The starting design is an antibody Fv modeled against diphthamide biosynthesis protein 3.

Target: MSVFHDEIEIEDFEYDEDSETFYFPCPCGDRFAITKEDLENGEDVATCPSCSLIVKVIYDQVSKRIISVTGI

Starting design: VH: EVQLVESGGGLVQPGGSLRLSCAASGFTISDYVMHWVRQAPGKGLEWVAYIYTGLDAIYYADSVKGRFTISADTSKNTAYLQMNSLRAEDTAVYYCARQGSPDDSDPELALSLEYWGQGTLVTVSS VL: DIQMTQSPSSLSASVGDRVTITCRASQSTDYPLAWYQQKPGKAPKLLIYSYSNLQSGVPSRFSGSRSGTDFTLTISSLQPEDFATYYCQQIYVRGATFGQGTKVEIK

Predicted structure:
């Protein structure tokens, strides 16, 4: 089933170094999450574990390079 | 018992300011997303803003962005709506509402406004 | 942004009638939809959450359903206390939207 995704720039996510995961607030009161590894592998969907909502993560080749440097 | 009590409404001139309060009881305000919703006389419901202090998430409707500020004081268990540069079209009953939570016994309530206050009237008139 | 269009804007019905109210989202999303009832001079109250779940204390004559971007509130046998205005609503990542409302009046 095709669903409309909110589109969120990767620069608007908060990065957690310990889990190597990017987070953005979900309207349900939890967070959308996508790992650094998933982003490096070309994944562009962040998922909320509590409500299963999804958002599209917006980045390009320049942003992908930035993700690798920022994540150490 | 969950209760929400709005206060701070009144008569104000265009360009003026007013601060609304939403006193919460029966729950800890920082555990929930809190909303302000308004209703102009004879009109439908209009969403104004929401705040979740737990994740520092704050959003506004375009019609109020830059003029209104939503906030919360967890020590007083109270949410606020600071309204500046008021216009006649801001005249409405203002409700606060509490969203459900995924951590509650029914997590499917998480994206709905489970509890509402009785509202406070704001009149913006020359 | 998501726009919610309710139809009809108003309707007249008799006690015992079956009433159907439709809310249409401008875009297909998986954001849960809720229905609220508001009587004159009162705050809204939650009727239905997550498309079809009845809030505690809501009579079973109320039901909700989803078909794509169309969401339906049905009252199977209208009662005197059901004359009110009904609103649909979605909460999403950067905001929330109500439908414009449907007023149900006595015929």
């Amino acid at each position: 089933m095709s669903v409309f995704h909110d589109e969120i720039e990767i620069e608007d996510f908060e990065y957690d170094e310990d889990s190597e995961t990017f987070y953005f607030p979900c309207p349900c009161g939890d967070r959308f999450a996508i790992t650094k590894e998933d982003l490096e592998n070309g994944e562009d969907v962040a998922t909320c574990p509590s409500c299963s909502l999804i958002v599209k993560v917006i980045y390009d080749q320049v942003s992908k390079r930035i993700i690798s440097v920022t994540g150490i | 018992e969950v209760q929400l009590v709005e206060s701070g409404g009144g008569l104000v001139q265009p360009g003026g300011s007013l601060r609304l309060s939403c006193a919460a009881s029966g729950f800890t305000i920082s555990d929930y997303v809190m909303h302000w919703v308004r209703q102009a006389p004879g009109k439908g419901l209009e969403w104004v803003a929401y705040i979740y202090t737990g994740l520092d998430a704050i959003y506004y409707a375009d019609s109020v962005k830059g003029r209104f500020t939503i906030s919360a004081d967890t020590s007083k268990n109270t949410a606020y709506l600071q309204m500046n540069s008021l216009r006649a079209e801001d005249t409405a009953v203002y409700y606060c509402a509490r969203q459900g939570s995924p951590d509650d016994s029914d997590p499917e309530l998480a994206l709905s406004l489970e509890y509402w206050g009785q509202g406070t009237l704001v009149t913006v008139s020359s | 942004d998501i726009q919610m269009t309710q139809s009809p804007s108003s309707l007249s019905a008799s006690v015992g009638d079956r009433v159907t109210i439709t809310c249409r989202a401008s875009q297909s999303t998986d954001y849960p939809l809720a229905w609220y009832q508001q009587k004159p001079g009162k705050a809204p109250k939650l009727l239905i959450y997550s498309y079809s779940n009845l809030q505690s204390g809501v009579p079973s004559r109320f039901s909700g359903s989803r078909s794509g971007t169309d969401f339906t509130l049905t009252i199977s046998s209208l009662q005197p206390e059901d004359f009110a205005t009904y609103y649909c609503q979605q909460i999403y990542v950067r905001g929330a939207t109500f439908g414009q409302g449907t007023k149900v009046e006595i015929k």

Numbering is sequential along each chain. Antibody residues are marked VH or VL, and unmarked residues are the target's. Every structure here is a computed model, and every binding outcome is a prediction drawn from those models.

VH sits mainly over the target's Pro25 to Arg31 stretch. VH Leu55, VH Ala57, VH Pro102 and VH Leu111 pack against it, while VH Tyr52 and VH Gln99 hydrogen-bond to its backbone. CDR-L1 follows the target's N-terminus, where VL Tyr31 hydrogen-bonds to Asp6. VL Val93 lies between the two regions, against Asp6, Pro27 and Phe32.

## Round 1

What does VL Q55Y, in CDR-L2, do to this starting baseline?

Prediction: Expected affinity is essentially unchanged, and the mutation is not kept. Neither glutamine nor tyrosine makes lasting contact with the target here.

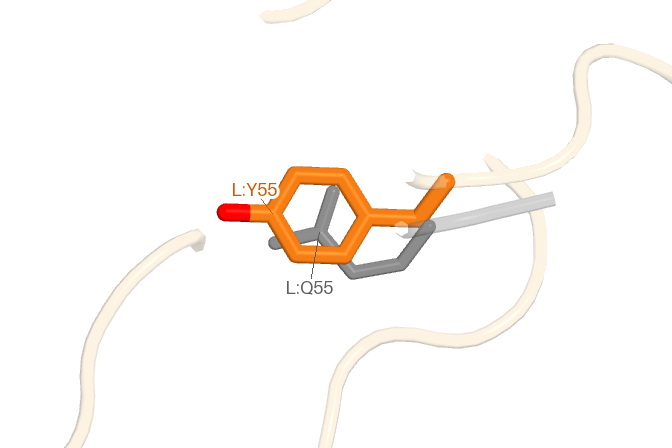
VL Q55Y, with the old side chain gray and the new one orange; target residues, blue in other close-ups, are too distant to appear. The close-ups each come from a single predicted structure, whose polar contacts are dashed; the description keeps to bonds found in a majority of the models.

## Round 2

What follows from pairing VH A57W in CDR-H2 with VL Y31V in CDR-L1?

Prediction: Predicted affinity falls, so the baseline stands. The tryptophan reaches beyond Pro25 to Cys26 and Pro27. The valine meets His5 but gives up the tyrosine's Asp6 hydrogen bond and Leu53 packing. That loss may be responsible, though the two effects cannot be separated.

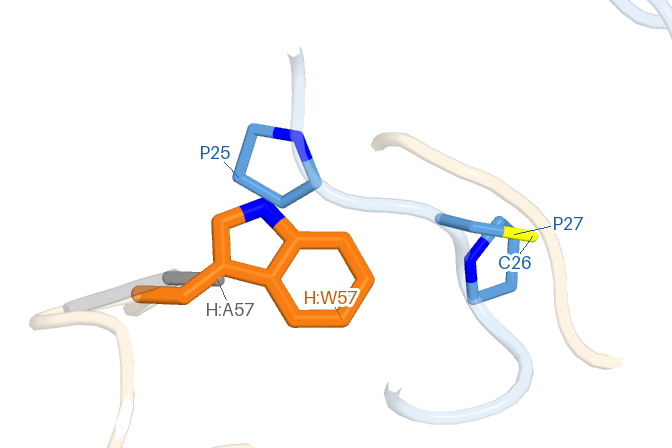
VH A57W with target Pro25, Cys26 and Pro27.

## Round 3

How does the design respond to VH D103Y in CDR-H3 plus VL L33V in CDR-L1?

Prediction: The pair is expected to enhance affinity, and both mutations enter the baseline. The aspartate has no stable partner, whereas the tyrosine rests against Asp30 and hydrogen-bonds to it. VH Pro102 also gains contact with Gly29. A neutral donor plausibly suits Asp30 better than another negative charge. VL position 33 has no steady contact either way, but could contribute indirectly.

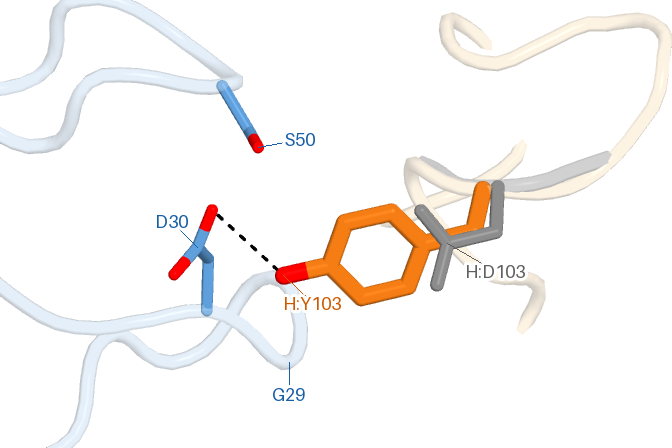
VH D103Y with target Gly29, Asp30 and Ser50.

## Round 4

What happens with VH V33Q in CDR-H1 and VL S28F in CDR-L1?

Prediction: Predicted affinity falls sharply, and both are dropped. In the baseline, the valine grazes Pro27 and the serine grazes Phe4. The variant cannot be placed reliably on the target, so its contacts offer no explanation.

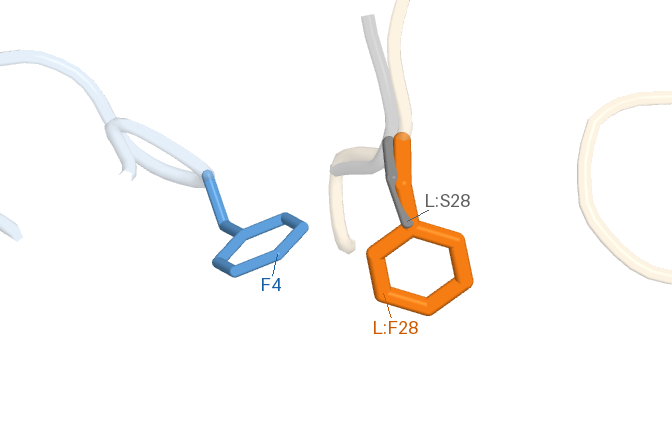
VL S28F, overlaid on the baseline pose, with target Phe4.

## Round 5

VL R94F exchanges a charge for an aromatic ring in CDR-L3. What is the effect?

Prediction: It is expected to reduce affinity greatly and is discarded. The arginine forms a salt bridge with Asp12, while the phenylalanine lies against Ile8 and Phe24. Hydrophobic contact apparently cannot replace that charge pair.

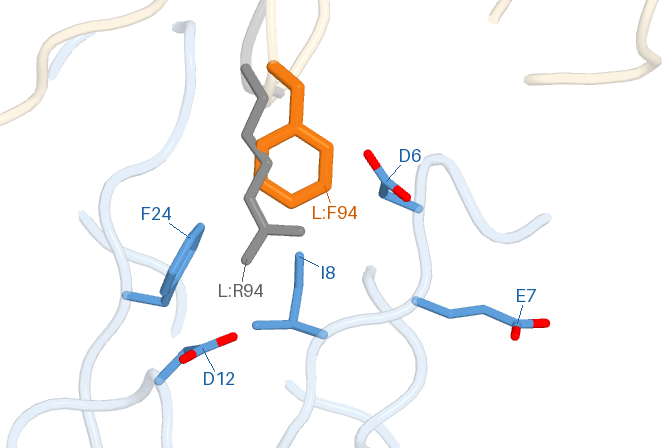
VL R94F with target Asp6, Glu7, Ile8, Asp12 and Phe24.

## Round 6

How does VH Y52K, in CDR-H2, compare with the baseline?

Prediction: Predicted affinity rises, making this the new baseline. The tyrosine packs against Gly29 and hydrogen-bonds to its backbone, but the lysine only brushes it. VH Pro102 also loses Gly29, and VH Ala110 loses Cys28. These losses do not explain the gain. Attraction between lysine and this acidic target is possible, though no salt bridge appears.

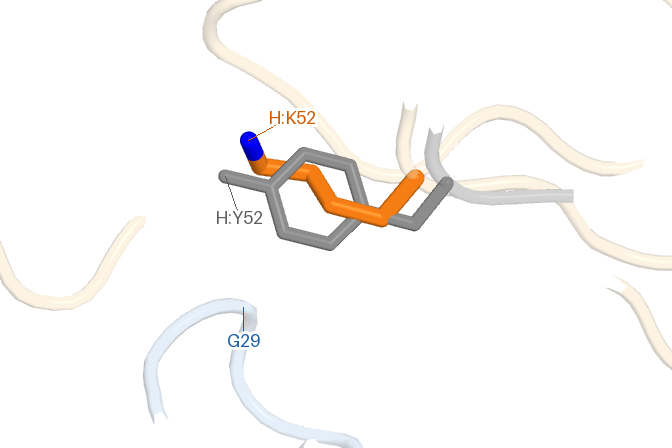
VH Y52K with target Gly29.

## Round 7

What comes of placing proline in CDR-L3 with VL Y92P?

Prediction: Modeled affinity falls, and the tyrosine stays. Of its light contacts with His5 and Pro27, proline retains only the latter. Meanwhile, VL Tyr31 shifts its hydrogen bond from Asp6 to the His5 backbone, suggesting that proline disturbs the neighboring loop's fit.

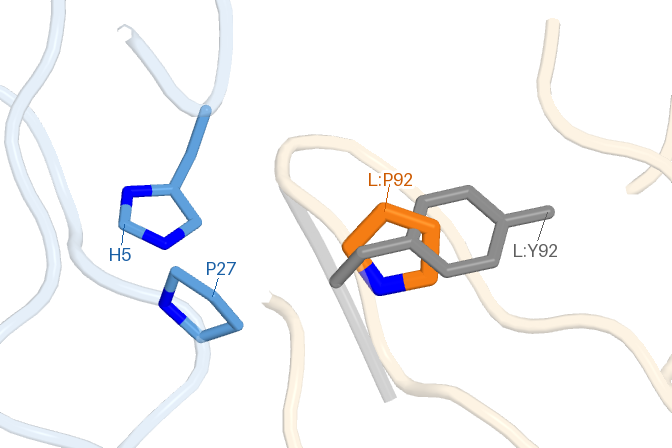
VL Y92P with target His5 and Pro27.

## Round 8

VH Y59E in CDR-H2 and VL S28R in CDR-L1 each add a charge. How do they fare?

Prediction: Together they are expected to reduce affinity, so neither is kept. Glutamate loses the tyrosine's slight contact with Phe24 and Pro25. Arginine skims only Val3, where serine also reaches Phe4. VL Val93 picks up Phe24, apparently too little to compensate.

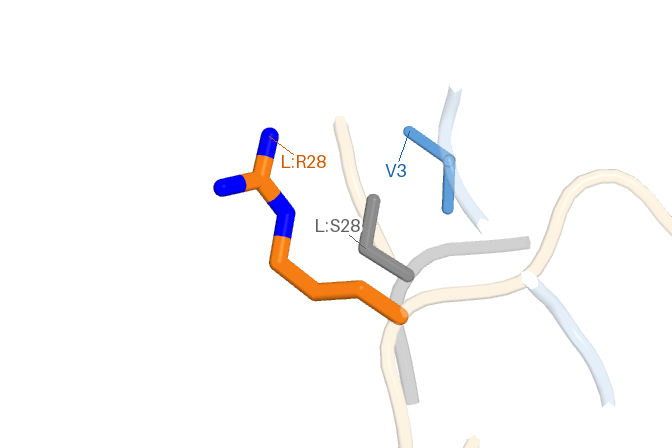
VL S28R with target Val3.

## Round 9

What if VH P102A removes a ring from CDR-H3?

Prediction: Predicted affinity falls, leaving the baseline in place. Proline contacts Cys28 and Ser50, and alanine only Ser50. VH Tyr103 stops packing against Asp30, although it gains a Ser50 hydrogen bond and VH Leu111 reaches Leu53. The proline may both fill space and position its neighbor.

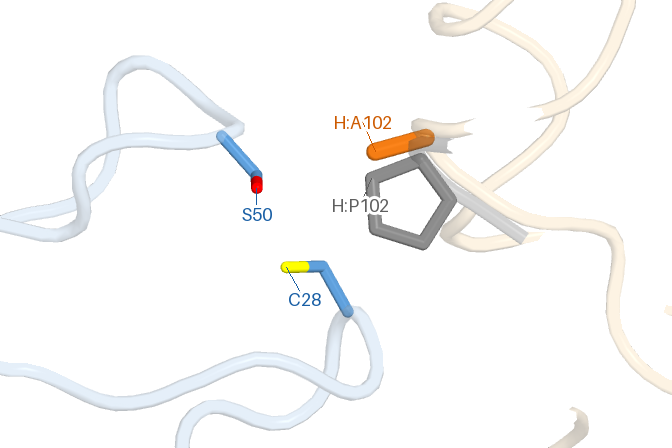
VH P102A with target Cys28 and Ser50.

## Round 10

What results from VH Y103K together with VL I91N in CDR-L3?

Prediction: Computed affinity falls, and both are set aside. Lysine only grazes Asp30 and Ser50, losing the tyrosine's hydrogen bond and packing, while asparagine loses a faint Pro27 contact. An opposite charge near Asp30 does not ensure a salt bridge, though either mutation could cause the decline.

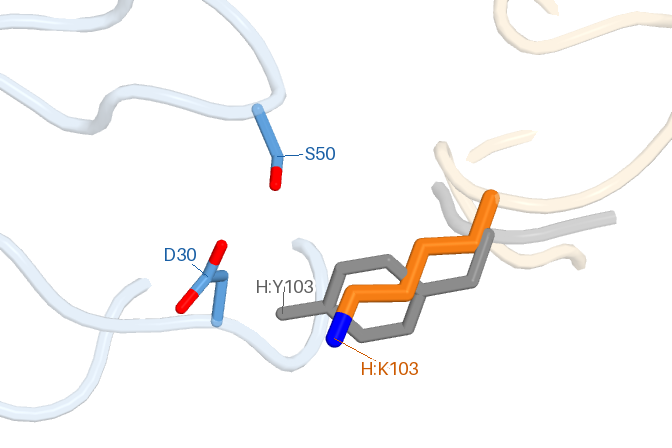
VH Y103K with target Asp30 and Ser50.

## Round 11

How do two aromatic substitutions, VH L111F in CDR-H3 and VL R94W, affect the design?

Prediction: A large fall in affinity is expected, and the baseline holds. The mutations replace the leucine lying against Pro27 and Cys28 and the arginine paired with Asp12. No dependable pose emerges, but losing that charge is a plausible contributor given round 5.

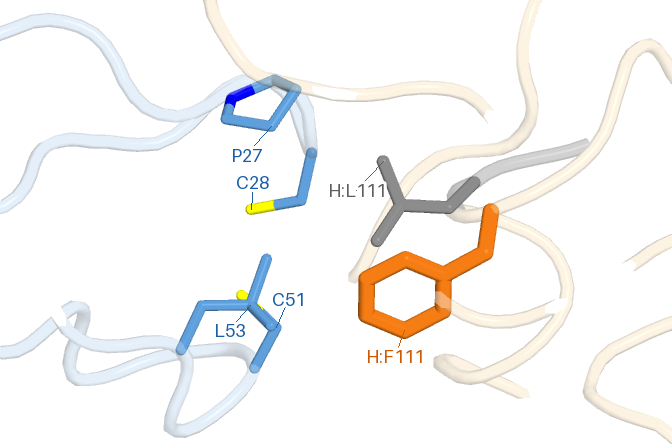
VH L111F, overlaid on the baseline pose, with target Pro27, Cys28, Cys51 and Leu53.

## Round 12

What does the larger ring of VL Y31W do?

Prediction: It is expected to reduce affinity and is not retained. Tryptophan preserves contact with His5 and Leu53 and adds Pro27, but lacks the Asp6 hydrogen bond. VH Leu55 also loses its packing with Pro25, and VH Tyr103 with Asp30. Tyrosine's hydroxyl and smaller size seem the better match.

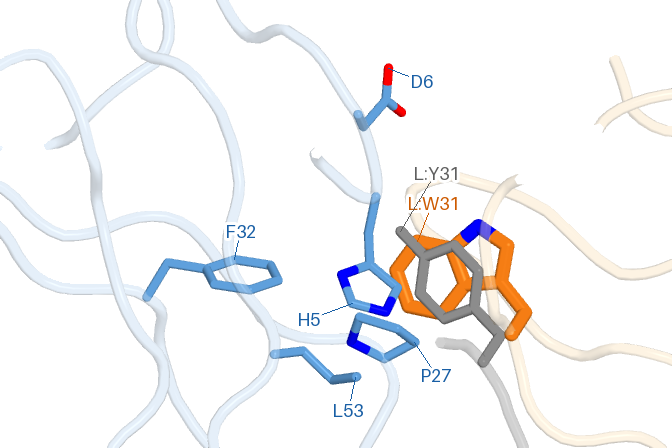
VL Y31W with target His5, Asp6, Pro27, Phe32 and Leu53.

## Round 13

What happens when VH Y59W and VL I91Y enlarge two side chains?

Prediction: Predicted affinity falls, and neither carries forward. Glancing contacts become firmer, tryptophan with Phe24 and tyrosine with Pro27, while VL Val93 trades Pro27 for Phe24. The added bulk may displace existing packing.

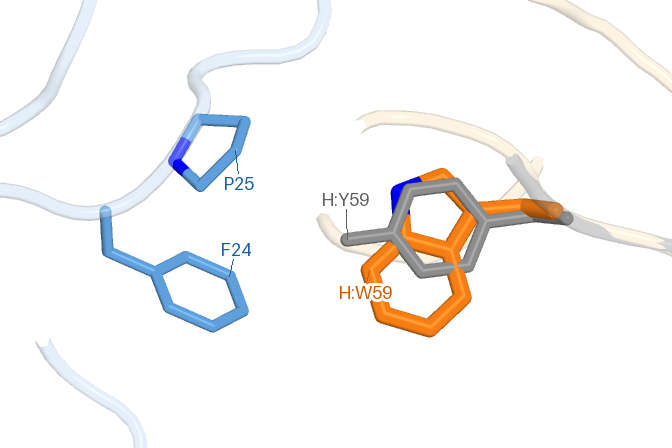
VH Y59W with target Phe24 and Pro25.

## Round 14

How does VL T29N in CDR-L1 perform alongside VL I91L?

Prediction: The combination is expected to reduce affinity, so the baseline is unchanged. Threonine sits against His5, whereas asparagine only brushes His5 and Val3. Leucine meets Pro27 more closely than isoleucine, and CDR-H3 gains contacts, but VL Arg94 switches its salt bridge from Asp12 to Asp6. That switch or the looser His5 contact could be the cost.

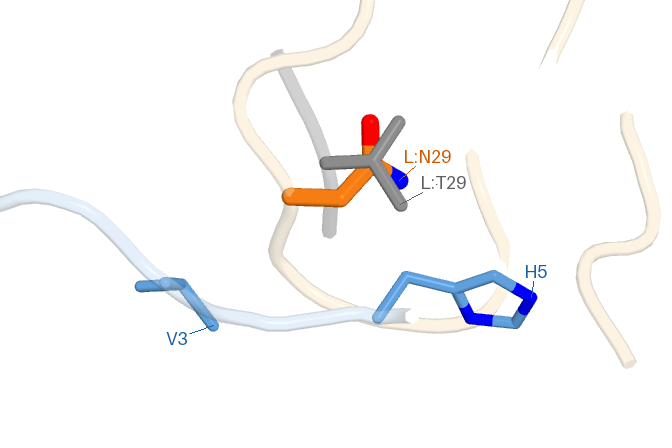
VL T29N with target Val3 and His5.

## Round 15

What does VH L111F do in combination with VL Y31E?

Prediction: Predicted affinity falls steeply, and both are rejected. Phenylalanine adds Cys51 and Leu53 to the leucine's contacts. Glutamate hydrogen-bonds to His5 but loses Asp6 and Leu53. Elsewhere, VH Asp56 approaches the like-charged Glu14, and packing is lost between VH Tyr103 and Asp30 and between VL Val93 and Asp6. Repulsion near Asp6, crowding by phenylalanine, or both may shift the interface.

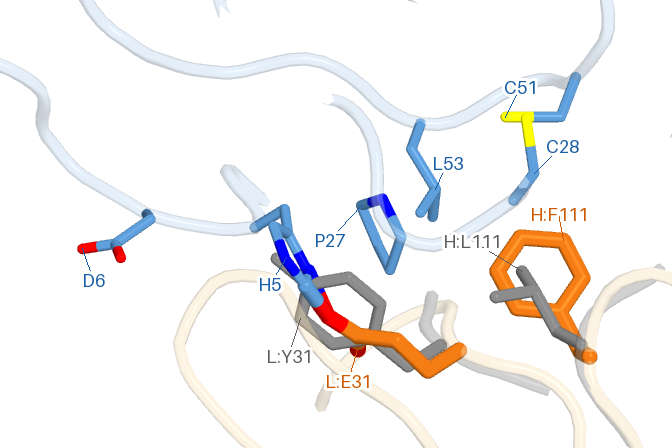
VH L111F and VL Y31E with target His5, Asp6, Pro27, Cys28, Cys51 and Leu53.

## What the target favors

The best design is the round 6 baseline: VH: EVQLVESGGGLVQPGGSLRLSCAASGFTISDYVMHWVRQAPGKGLEWVAYIKTGLDAIYYADSVKGRFTISADTSKNTAYLQMNSLRAEDTAVYYCARQGSPYDSDPELALSLEYWGQGTLVTVSS VL: DIQMTQSPSSLSASVGDRVTITCRASQSTDYPVAWYQQKPGKAPKLLIYSYSNLQSGVPSRFSGSRSGTDFTLTISSLQPEDFATYYCQQIYVRGATFGQGTKVEIK

It carries VH D103Y, VL L33V and VH Y52K. Its predicted affinity is far above that of the starting design, and its interface is modeled with moderate confidence.

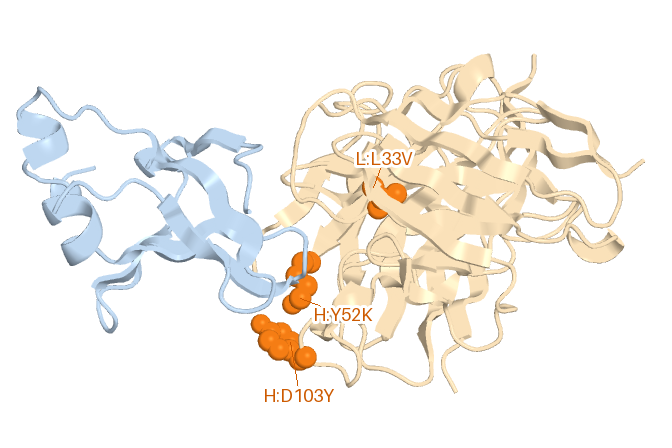
The final complex, with the target pale blue, the antibody pale orange and the mutated side chains as orange spheres.

The predictions favor specific partners for three target aspartates: positively charged VL Arg94 for Asp12, and hydrogen-bonding tyrosines, VL Tyr31 for Asp6 and VH Tyr103 for Asp30. Lysine is preferred to tyrosine at VH position 52, for reasons the contacts leave open.

Around Pro25 to Cys28, the favored design uses nonaromatic, nonpolar side chains: VH Leu55, VH Ala57, VH Pro102, VH Leu111 and VL Val93. VH Gln99 hydrogen-bonds to the Pro27 backbone, and CDR-L1 holds the N-terminus around His5.

The predictions argue against removing the VL Arg94 charge, replacing VL Tyr31, trimming VH Pro102 or placing proline at VL position 92. They also give no support to larger aromatics near Pro27, since those variants lose predicted affinity even when they gain contacts, although most carry a second mutation.